The target was an ArsR/SmtB family transcription factor from Maritalea, or possibly one domain of it, with the sequence MTYETVYNANDKMWAALGDPTRRAIFEIVSDRHRGVQEIADVLPVTRPAVSQHLKLLDEAGLVQAHKVGRQRIYSANPKALKDLRDWLDQYWTDAMHNFAQAADKDEEKQND

The starting design was a 76-residue minibinder with the sequence SIENLSPAQRRMREKLVEAGEILMLLIEALLKEVGKEEAMEKYKAAKARAIASKGNLPEARAILKEMLRILDEAEQ

Structure prediction before any mutation:
């Protein structure tokens, strides 16, 4: 998590997908390759905001931009997604266990 | 049950819900990469059940495990 810097690669990718609007943009890009205007046409988000969300996803390594003529076309990065999937699976399993233990202790009236 | 959670427990529950949503998003994107229609159909049925679980974490976890199994089988 914090061994190299404030964030490791998985923390950056999770943070980038923490915004529901940014997740919706990622879904569209992962379904098909699209430019900024095409995404803005289907979401209640302005074109500049879509561009900024895509920049954040790109900086996190979740998407890649390619020039096709004068347009930037975005696509998902499968290798990064596999790494984050494996990390989240482990995180979720561990966190669920810790959450259940904390809830049980509170109900057990740990108040001596 | 959620009405009995401490503020810290509520924040952790919110993180677990978010992590689960992101995990489903990643599984779906990877299934699109694999390109097996049957696996995607199974995943979408499981996703509908996860949404219907209304944040019941044990139920959502079981469904997420099913989704991961669908992906693993599709990648073989």
């Amino acid at each position: 998590m914090t061994y190299e810097t404030v964030y490791n690669a998985n923390d950056k990718m999770w943070a980038a997908l923490g915004d529901p609007t940014r997740r919706a943009i990622f879904e569209i890009v992962s379904d098909r390759h699209r430019g900024v205007q095409e995404i803005a046409d289907v979401l209640p988000v302005t074109r500049p905001a879509v561009s900024q969300h895509l920049k954040l996803l790109d900086e996190a390594g979740l998407v890649q931009a390619h020039k096709v003529g004068r347009q930037r076309i975005y696509s998902a990065n499968p290798k990064a997604l596999k790494d984050l999937r494996d990390w989240l699976d482990q995180y979720w399993t561990d966190a669920m266990h810790n959450f259940a233990q904390a809830a049980d202790k509170d109900e057990e009236k740990q108040n001596d | 049950s959620i009405e009995n959670l401490s503020p810290a427990q509520r924040r952790m529950r919110e993180k677990l819900v978010e992590a689960g949503e992101i995990l489903m998003l990643l599984i779906e994107a990877l299934l699109k990469e694999v390109g097996k229609e049957e696996a995607m159909e199974k995943y979408k049925a499981a996703k509908a059940r996860a949404i219907a679980s209304k944040g019941n974490l044990p139920e959502a976890r079981a469904i997420l495990k099913e989704m991961l199994r669908i992906l693993d089988e599709a990648e073989q």

The site lay on the target's helices. It included a hydrophobic surface formed by Trp14, Leu17, Phe26, Leu81, Leu84, Leu88, Tyr91, Trp92, Met96 and Phe99, bordered by charged residues such as Glu27, Asp31, Arg85 and Asp89. The binder met it mainly with helices 1 and 3. Binding was never measured, and all structures and outcomes here are computed predictions. Each step made one replacement in the parent, meaning the best design up to that point.

## Step 1: Q9E

The Q9E variant looked like a worse binder than the parent in the prediction. Gln9, in binder helix 1, had made hydrogen bonds to target Asp106 and the backbone of target Ala102. Glutamate kept no steady contact, and the binder shifted. It lacks glutamine's amide donor and brings a negative charge toward the aspartate, which may explain the loss.

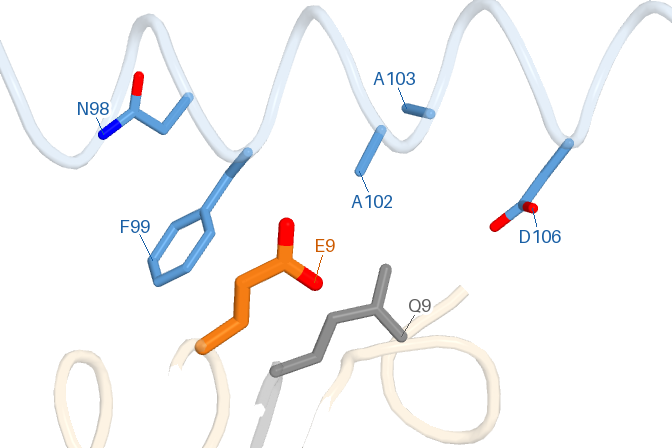
Q9E near target Ala102 and Asp106, with the old side chain in gray, the new one in orange and target residues in blue. In every panel, a dashed line is a polar contact in that particular model; the text goes by what most predictions agree on, which may be fewer bonds.

## Step 2: L23A

For L23A, the predicted outcome was a loss of affinity. Leu23, in binder helix 1, had packed against target Arg85, whereas alanine touched target Leu88. Binder Leu16 also lost its backbone hydrogen bond to target Trp92. A methyl group probably filled too little of the space leucine had occupied, and the starting design remained the parent.

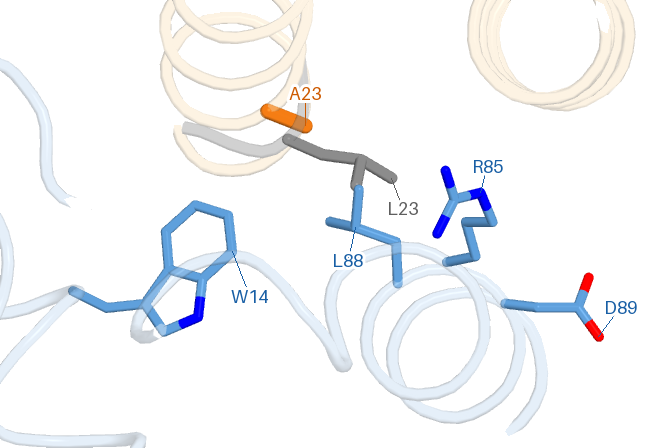
L23A with target Arg85 and Leu88.

## Step 3: E28R

In the model, E28R rendered the binder far stickier toward the target. Glu28, in binder helix 1, had sat close to the like charge of target Glu27. Arginine lay against that glutamate and formed salt bridges with both it and target Asp31, apparently turning repulsion into attraction.

Elsewhere, binder Glu18 gained a hydrogen bond to target Trp14, and binder Arg61 gained one to the backbone of target Asp89. The E28R variant became the parent.

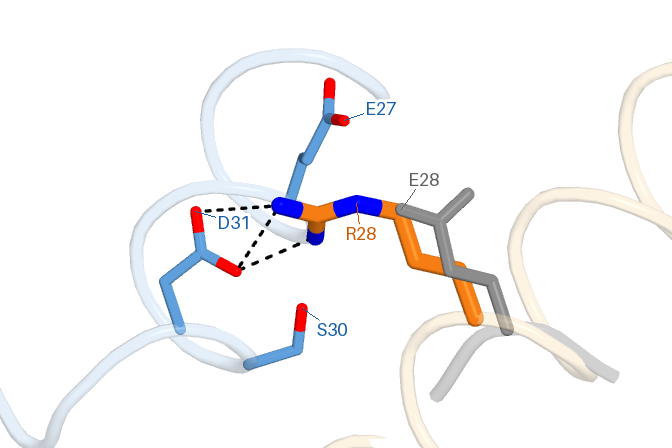
E28R beside target Glu27, Ser30 and Asp31.

## Step 4: L26D

The L26D variant was predicted to be a far worse binder than the parent. Leu26, in binder helix 1, had nestled among target Phe26, Leu81, Leu84 and Arg85. With aspartate, the binder could not be placed reliably, so its new contacts are unknown. Burying a short, charged side chain in these largely nonpolar surroundings would probably be costly, even with an arginine nearby.

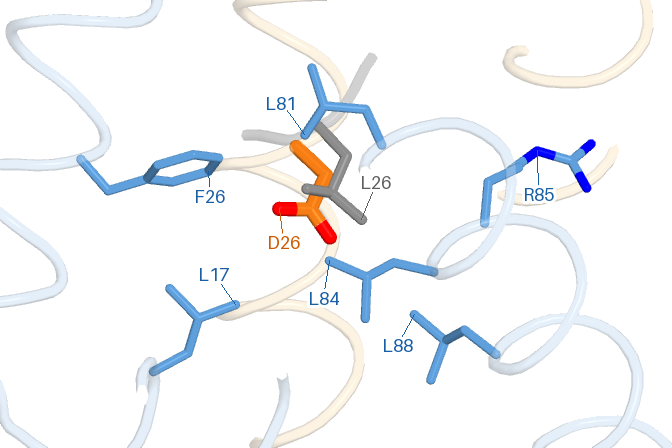
L26D with target Phe26, Leu81, Leu84 and Arg85.

## Step 5: L57P

The prediction for L57P was a large loss of affinity. Leu57, in binder helix 3, had rested on target Trp92 and Met96, while proline touched target Phe99 instead. Proline has a shorter reach and no backbone amide hydrogen, so it may have both reduced the packing and disturbed the helix.

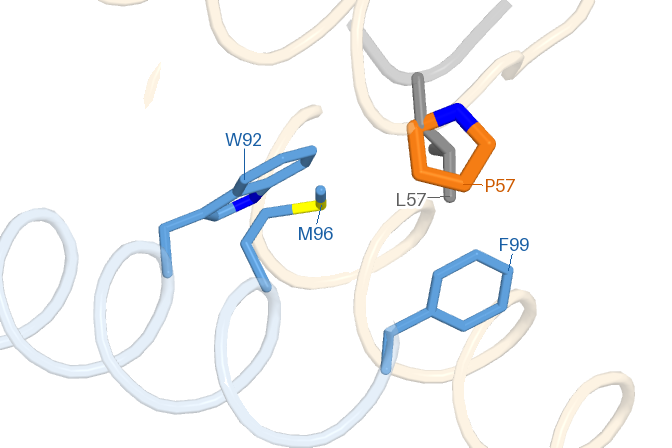
L57P near target Trp92, Met96 and Phe99.

## Step 6: A29K

A29K made the modelled binder much less sticky. Ala29, in binder helix 1, had fitted against target Phe26. Lysine lay against target Ser30 instead and gained no salt bridge, while neighboring binder Arg28 lost its packing against target Glu27. The position seemed too confined for a long, charged side chain.

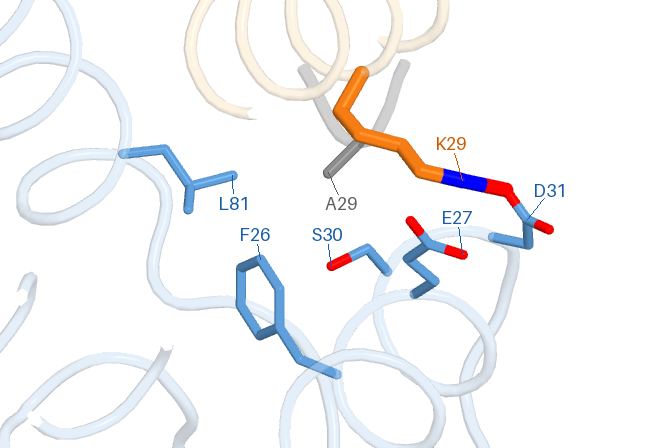
A29K with target Phe26, Glu27 and Ser30.

## Step 7: L23F

The L23F variant looked far worse than the parent in predicted binding. In this parent, binder Leu23 touched target Arg85 and Leu88. Phenylalanine kept Leu88 but left Arg85 for target Trp87 and Tyr91, and binder Leu16 and Glu18 lost their hydrogen bonds to the target. The rigid ring probably found room at the expense of the surrounding fit.

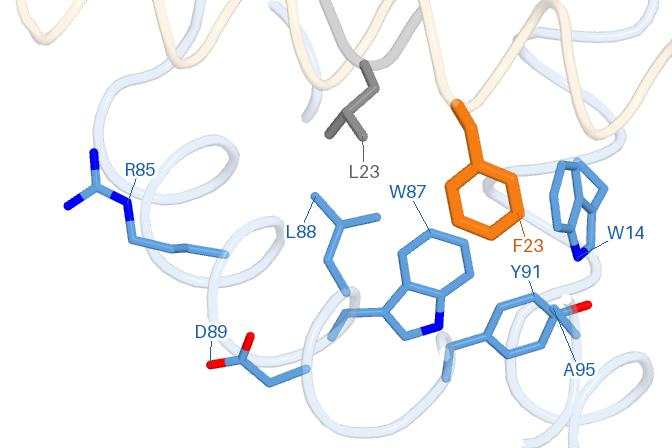
L23F among target Arg85, Trp87, Leu88 and Tyr91.

## Step 8: L25N

For L25N, the computed result was a large drop in affinity. Leu25, in binder helix 1, had spanned target Arg23, Phe26 and Glu27. Asparagine only grazed target Glu27 and Ser30, and the binder moved. Although two of leucine's partners were charged, their side chains have nonpolar stems, which the shorter, polar asparagine was probably ill suited to cover.

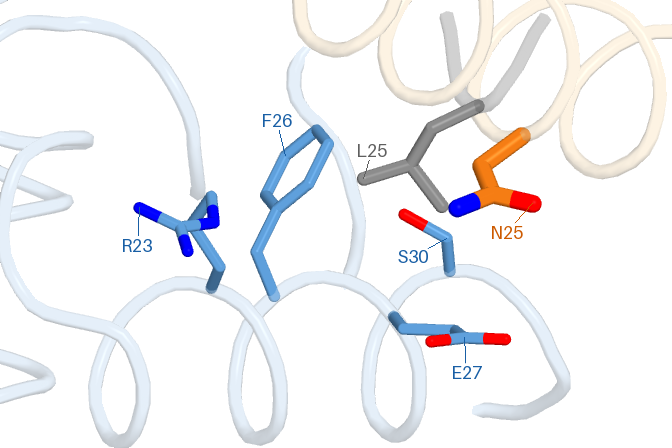
L25N near target Arg23, Phe26, Glu27 and Ser30.

## Step 9: L23Y

L23Y left the binder less sticky in the model. Tyrosine kept leucine's contact with target Leu88, gave up target Arg85, and both touched and hydrogen-bonded to target Asp89. Binder Arg61, however, lost its hydrogen bond to the Asp89 backbone. With alanine and both rings falling short, position 23 appeared to favor leucine's intermediate size and branched shape.

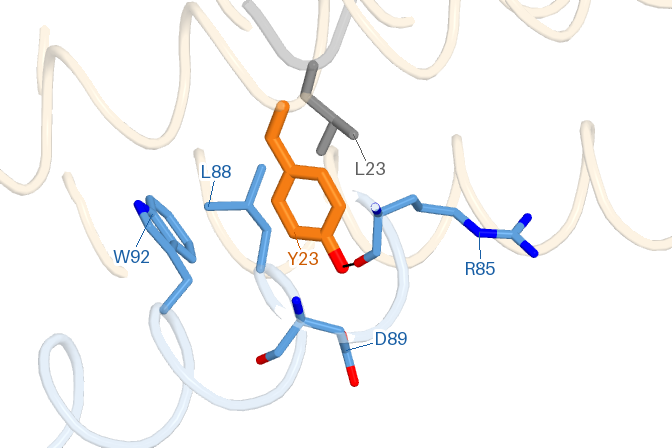
L23Y with target Arg85, Leu88 and Asp89.

## Step 10: L68A

The L68A variant was expected to bind far worse than the parent. Leu68, in binder helix 3, had lain against target Arg85 and Asp89, but alanine made no lasting contact. Binder Arg61 also lost its polar links to target Asp89 and Thr93. The leucine's bulk may have helped seat the helix so that those links could form.

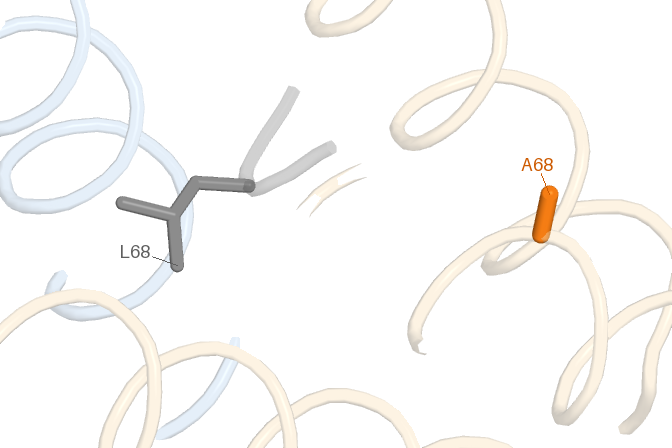
L68A, with the old binder laid onto the new pose and no target residue close enough to be drawn.

## Step 11: A19V

The predicted effect of A19V was a loss of affinity. Ala19, in binder helix 1, had touched target Trp14 and Tyr91. Valine kept both and added target Leu88 and Trp92, but binder Leu26 lost contact with target Phe26 and Leu81. The extra bulk may have propped the helix away from the target farther along its length.

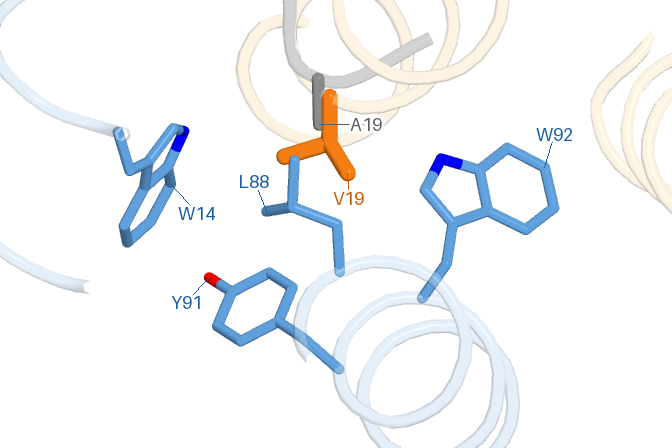
A19V among target Trp14, Leu88, Tyr91 and Trp92.

## Step 12: E33V

In the computed complex, E33V rendered the binder less sticky. Glu33, in binder helix 1, had touched target Pro78, and valine did the same, so the local contacts did not explain the result. Valine's lower preference for helices might have contributed.

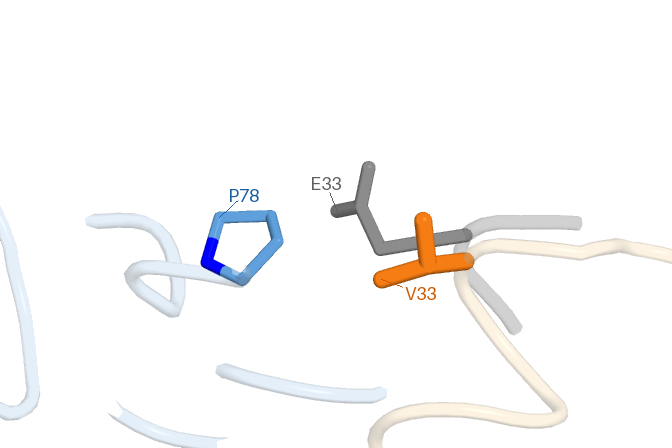
E33V beside target Pro78.

## Step 13: L25Y

The L25Y variant looked like a much worse binder than the parent in the model. Of leucine's three target partners, tyrosine retained Glu27 and lost Arg23 and Phe26. Binder Arg28 also lost its salt bridge to target Glu27. Like asparagine, the bulky ring failed to reproduce leucine's packing, suggesting that shape mattered here as well as hydrophobicity.

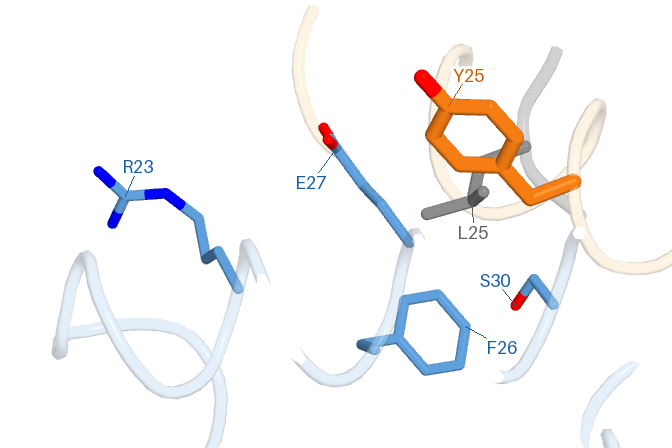
L25Y with target Arg23, Phe26 and Glu27.

## Step 14: K65H

For K65H, the predicted outcome was a steep fall in affinity. Lys65, in binder helix 3, had formed a salt bridge with target Asp89. Histidine merely brushed target Asp89 and Thr93, and binder Arg61 lost its own salt bridge to the aspartate. Being shorter and mostly uncharged at neutral pH, histidine was probably a poor partner for this acidic residue.

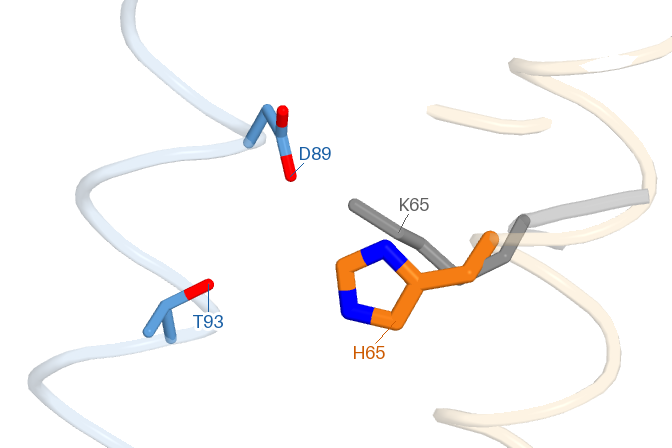
K65H near target Asp89 and Thr93.

## Step 15: L64I

L64I made the binder less sticky, according to the prediction. Leucine and isoleucine at this position in binder helix 3 both touched target Trp92, but in the variant binder Arg61 lost its salt bridge and hydrogen bond to target Asp89. Branching closer to the backbone may have nudged the helix, although the unchanged local contact left the cause unclear.

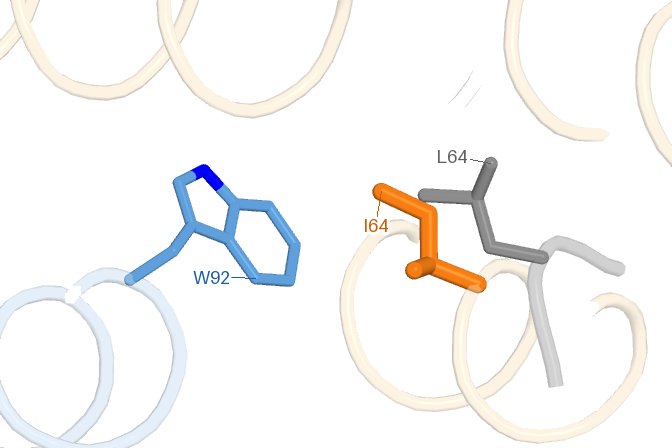
L64I against target Trp92.

## Step 16: A19W

The A19W variant was modelled as a worse binder than the parent. Tryptophan kept alanine's contact with target Trp14 but left target Tyr91 and reached toward target Val6 and Tyr7. Binder Leu16 lost its packing on target Trp92, and binder Ile22 lost target Leu88. As with valine, a larger side chain seemed to gain contacts at the cost of its neighbors.

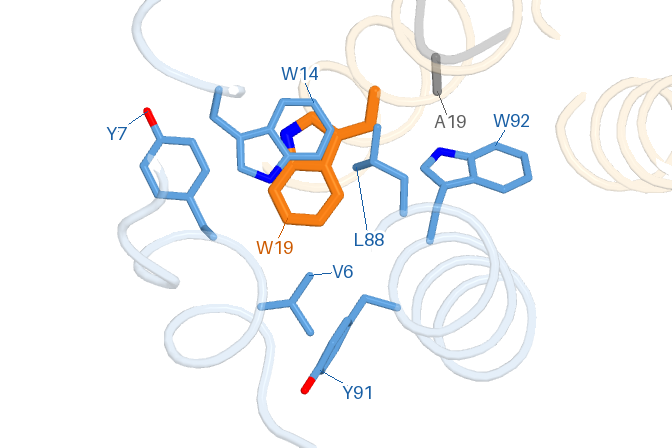
A19W with target Val6, Tyr7, Trp14 and Tyr91.

## Step 17: R61I

The computed outcome for R61I was a large loss of affinity. Arg61, in binder helix 3, had packed on target Trp92, formed a salt bridge with target Asp89, and hydrogen-bonded to target Thr93 and the Asp89 backbone. Isoleucine offered only packing, against target Trp92 and Met96, and the salt bridge from binder Lys65 disappeared too. Nonpolar contact apparently could not replace arginine's combination of reach and charge.

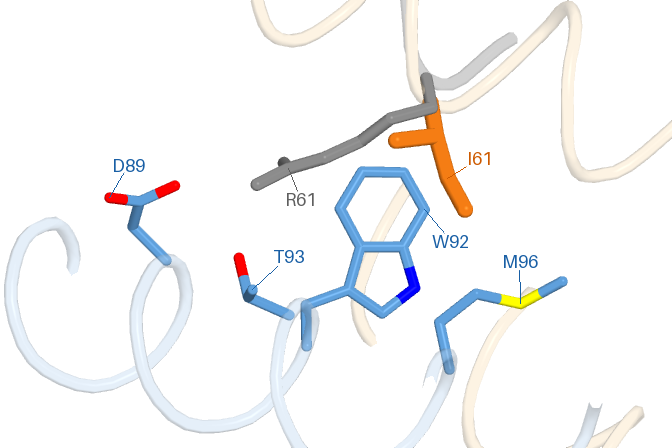
R61I with target Asp89, Trp92, Thr93 and Met96.

## Step 18: L16M

In the model, L16M rendered the binder stickier toward the target. Leu16, in binder helix 1, had touched target Tyr91, Trp92 and Ala95. Methionine exchanged Tyr91 for target Met96 and preserved the backbone hydrogen bond to Trp92, while binder Met12 gained contact with target Asn98. The flexible, unbranched side chain probably followed this surface more closely. The E28R/L16M variant became the parent.

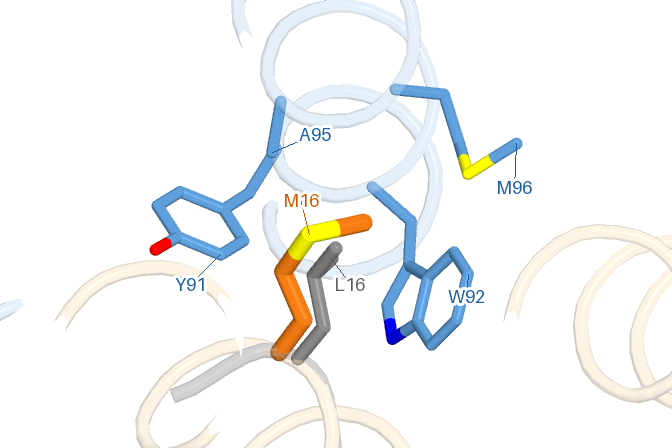
L16M among target Tyr91, Trp92, Ala95 and Met96.

## Step 19: A19L

The A19L variant looked like a worse binder than the new parent in the prediction. Leucine kept alanine's contact with target Trp14 but traded target Tyr91 for Phe99. The binder shifted, and its Gln9 and Met12 both lost contact with target Phe99. All three enlargements at position 19 had thus fared worse, suggesting that alanine let the helix sit close.

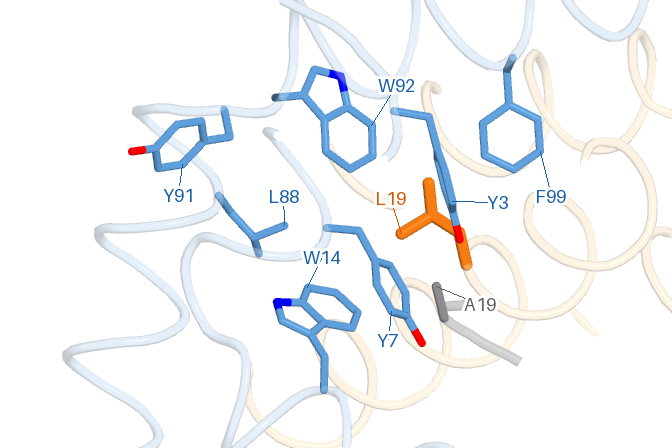
A19L with target Trp14, Tyr91 and Phe99.

## The design and its site

The best design carried E28R/L16M. It was predicted to bind far better than the starting design, with a confidently modelled interface, and its sequence was SIENLSPAQRRMREKMVEAGEILMLLIRALLKEVGKEEAMEKYKAAKARAIASKGNLPEARAILKEMLRILDEAEQ

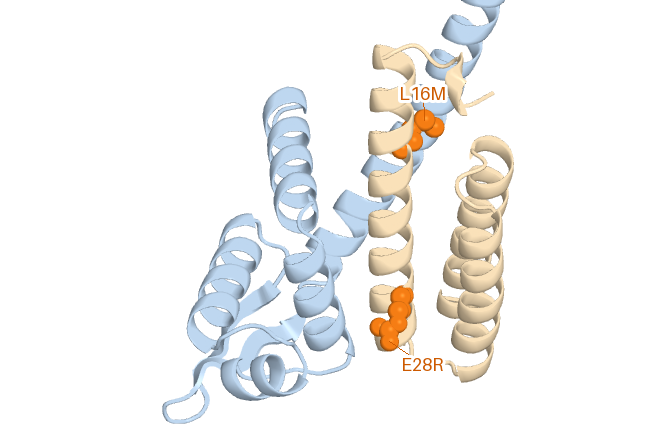
The whole final complex, with the target in pale blue, the binder in pale orange and the side chains of E28R/L16M as orange spheres.

Along binder helix 1, the predictions favored closely fitted nonpolar side chains: methionine at 16 against target Trp92 and Met96, and leucines at 23, 25 and 26 against the surface around target Phe26, Leu81, Arg85 and Leu88. Positions 19 and 29, facing target aromatic rings, did best as alanine. In binder helix 3, leucines were favored at 57 and 64 against target Trp92, and at 68 against target Arg85 and Asp89.

At the acidic borders, the predictions favored long, positive binder side chains: Arg28 toward target Glu27 and Asp31, and Lys65 toward target Asp89. Arginine was also preferred at 61, although in the final model it packed on target Trp92 and Met96 without its earlier polar links. Gln9 and Glu33 were better kept than replaced.

The predictions argued against acidic residues facing target carboxylates, charged or polar residues at 25 and 26, proline at 57, and added bulk at 19, 23, 25 or 29. Extra contacts at one position were no advantage when the neighboring fit suffered.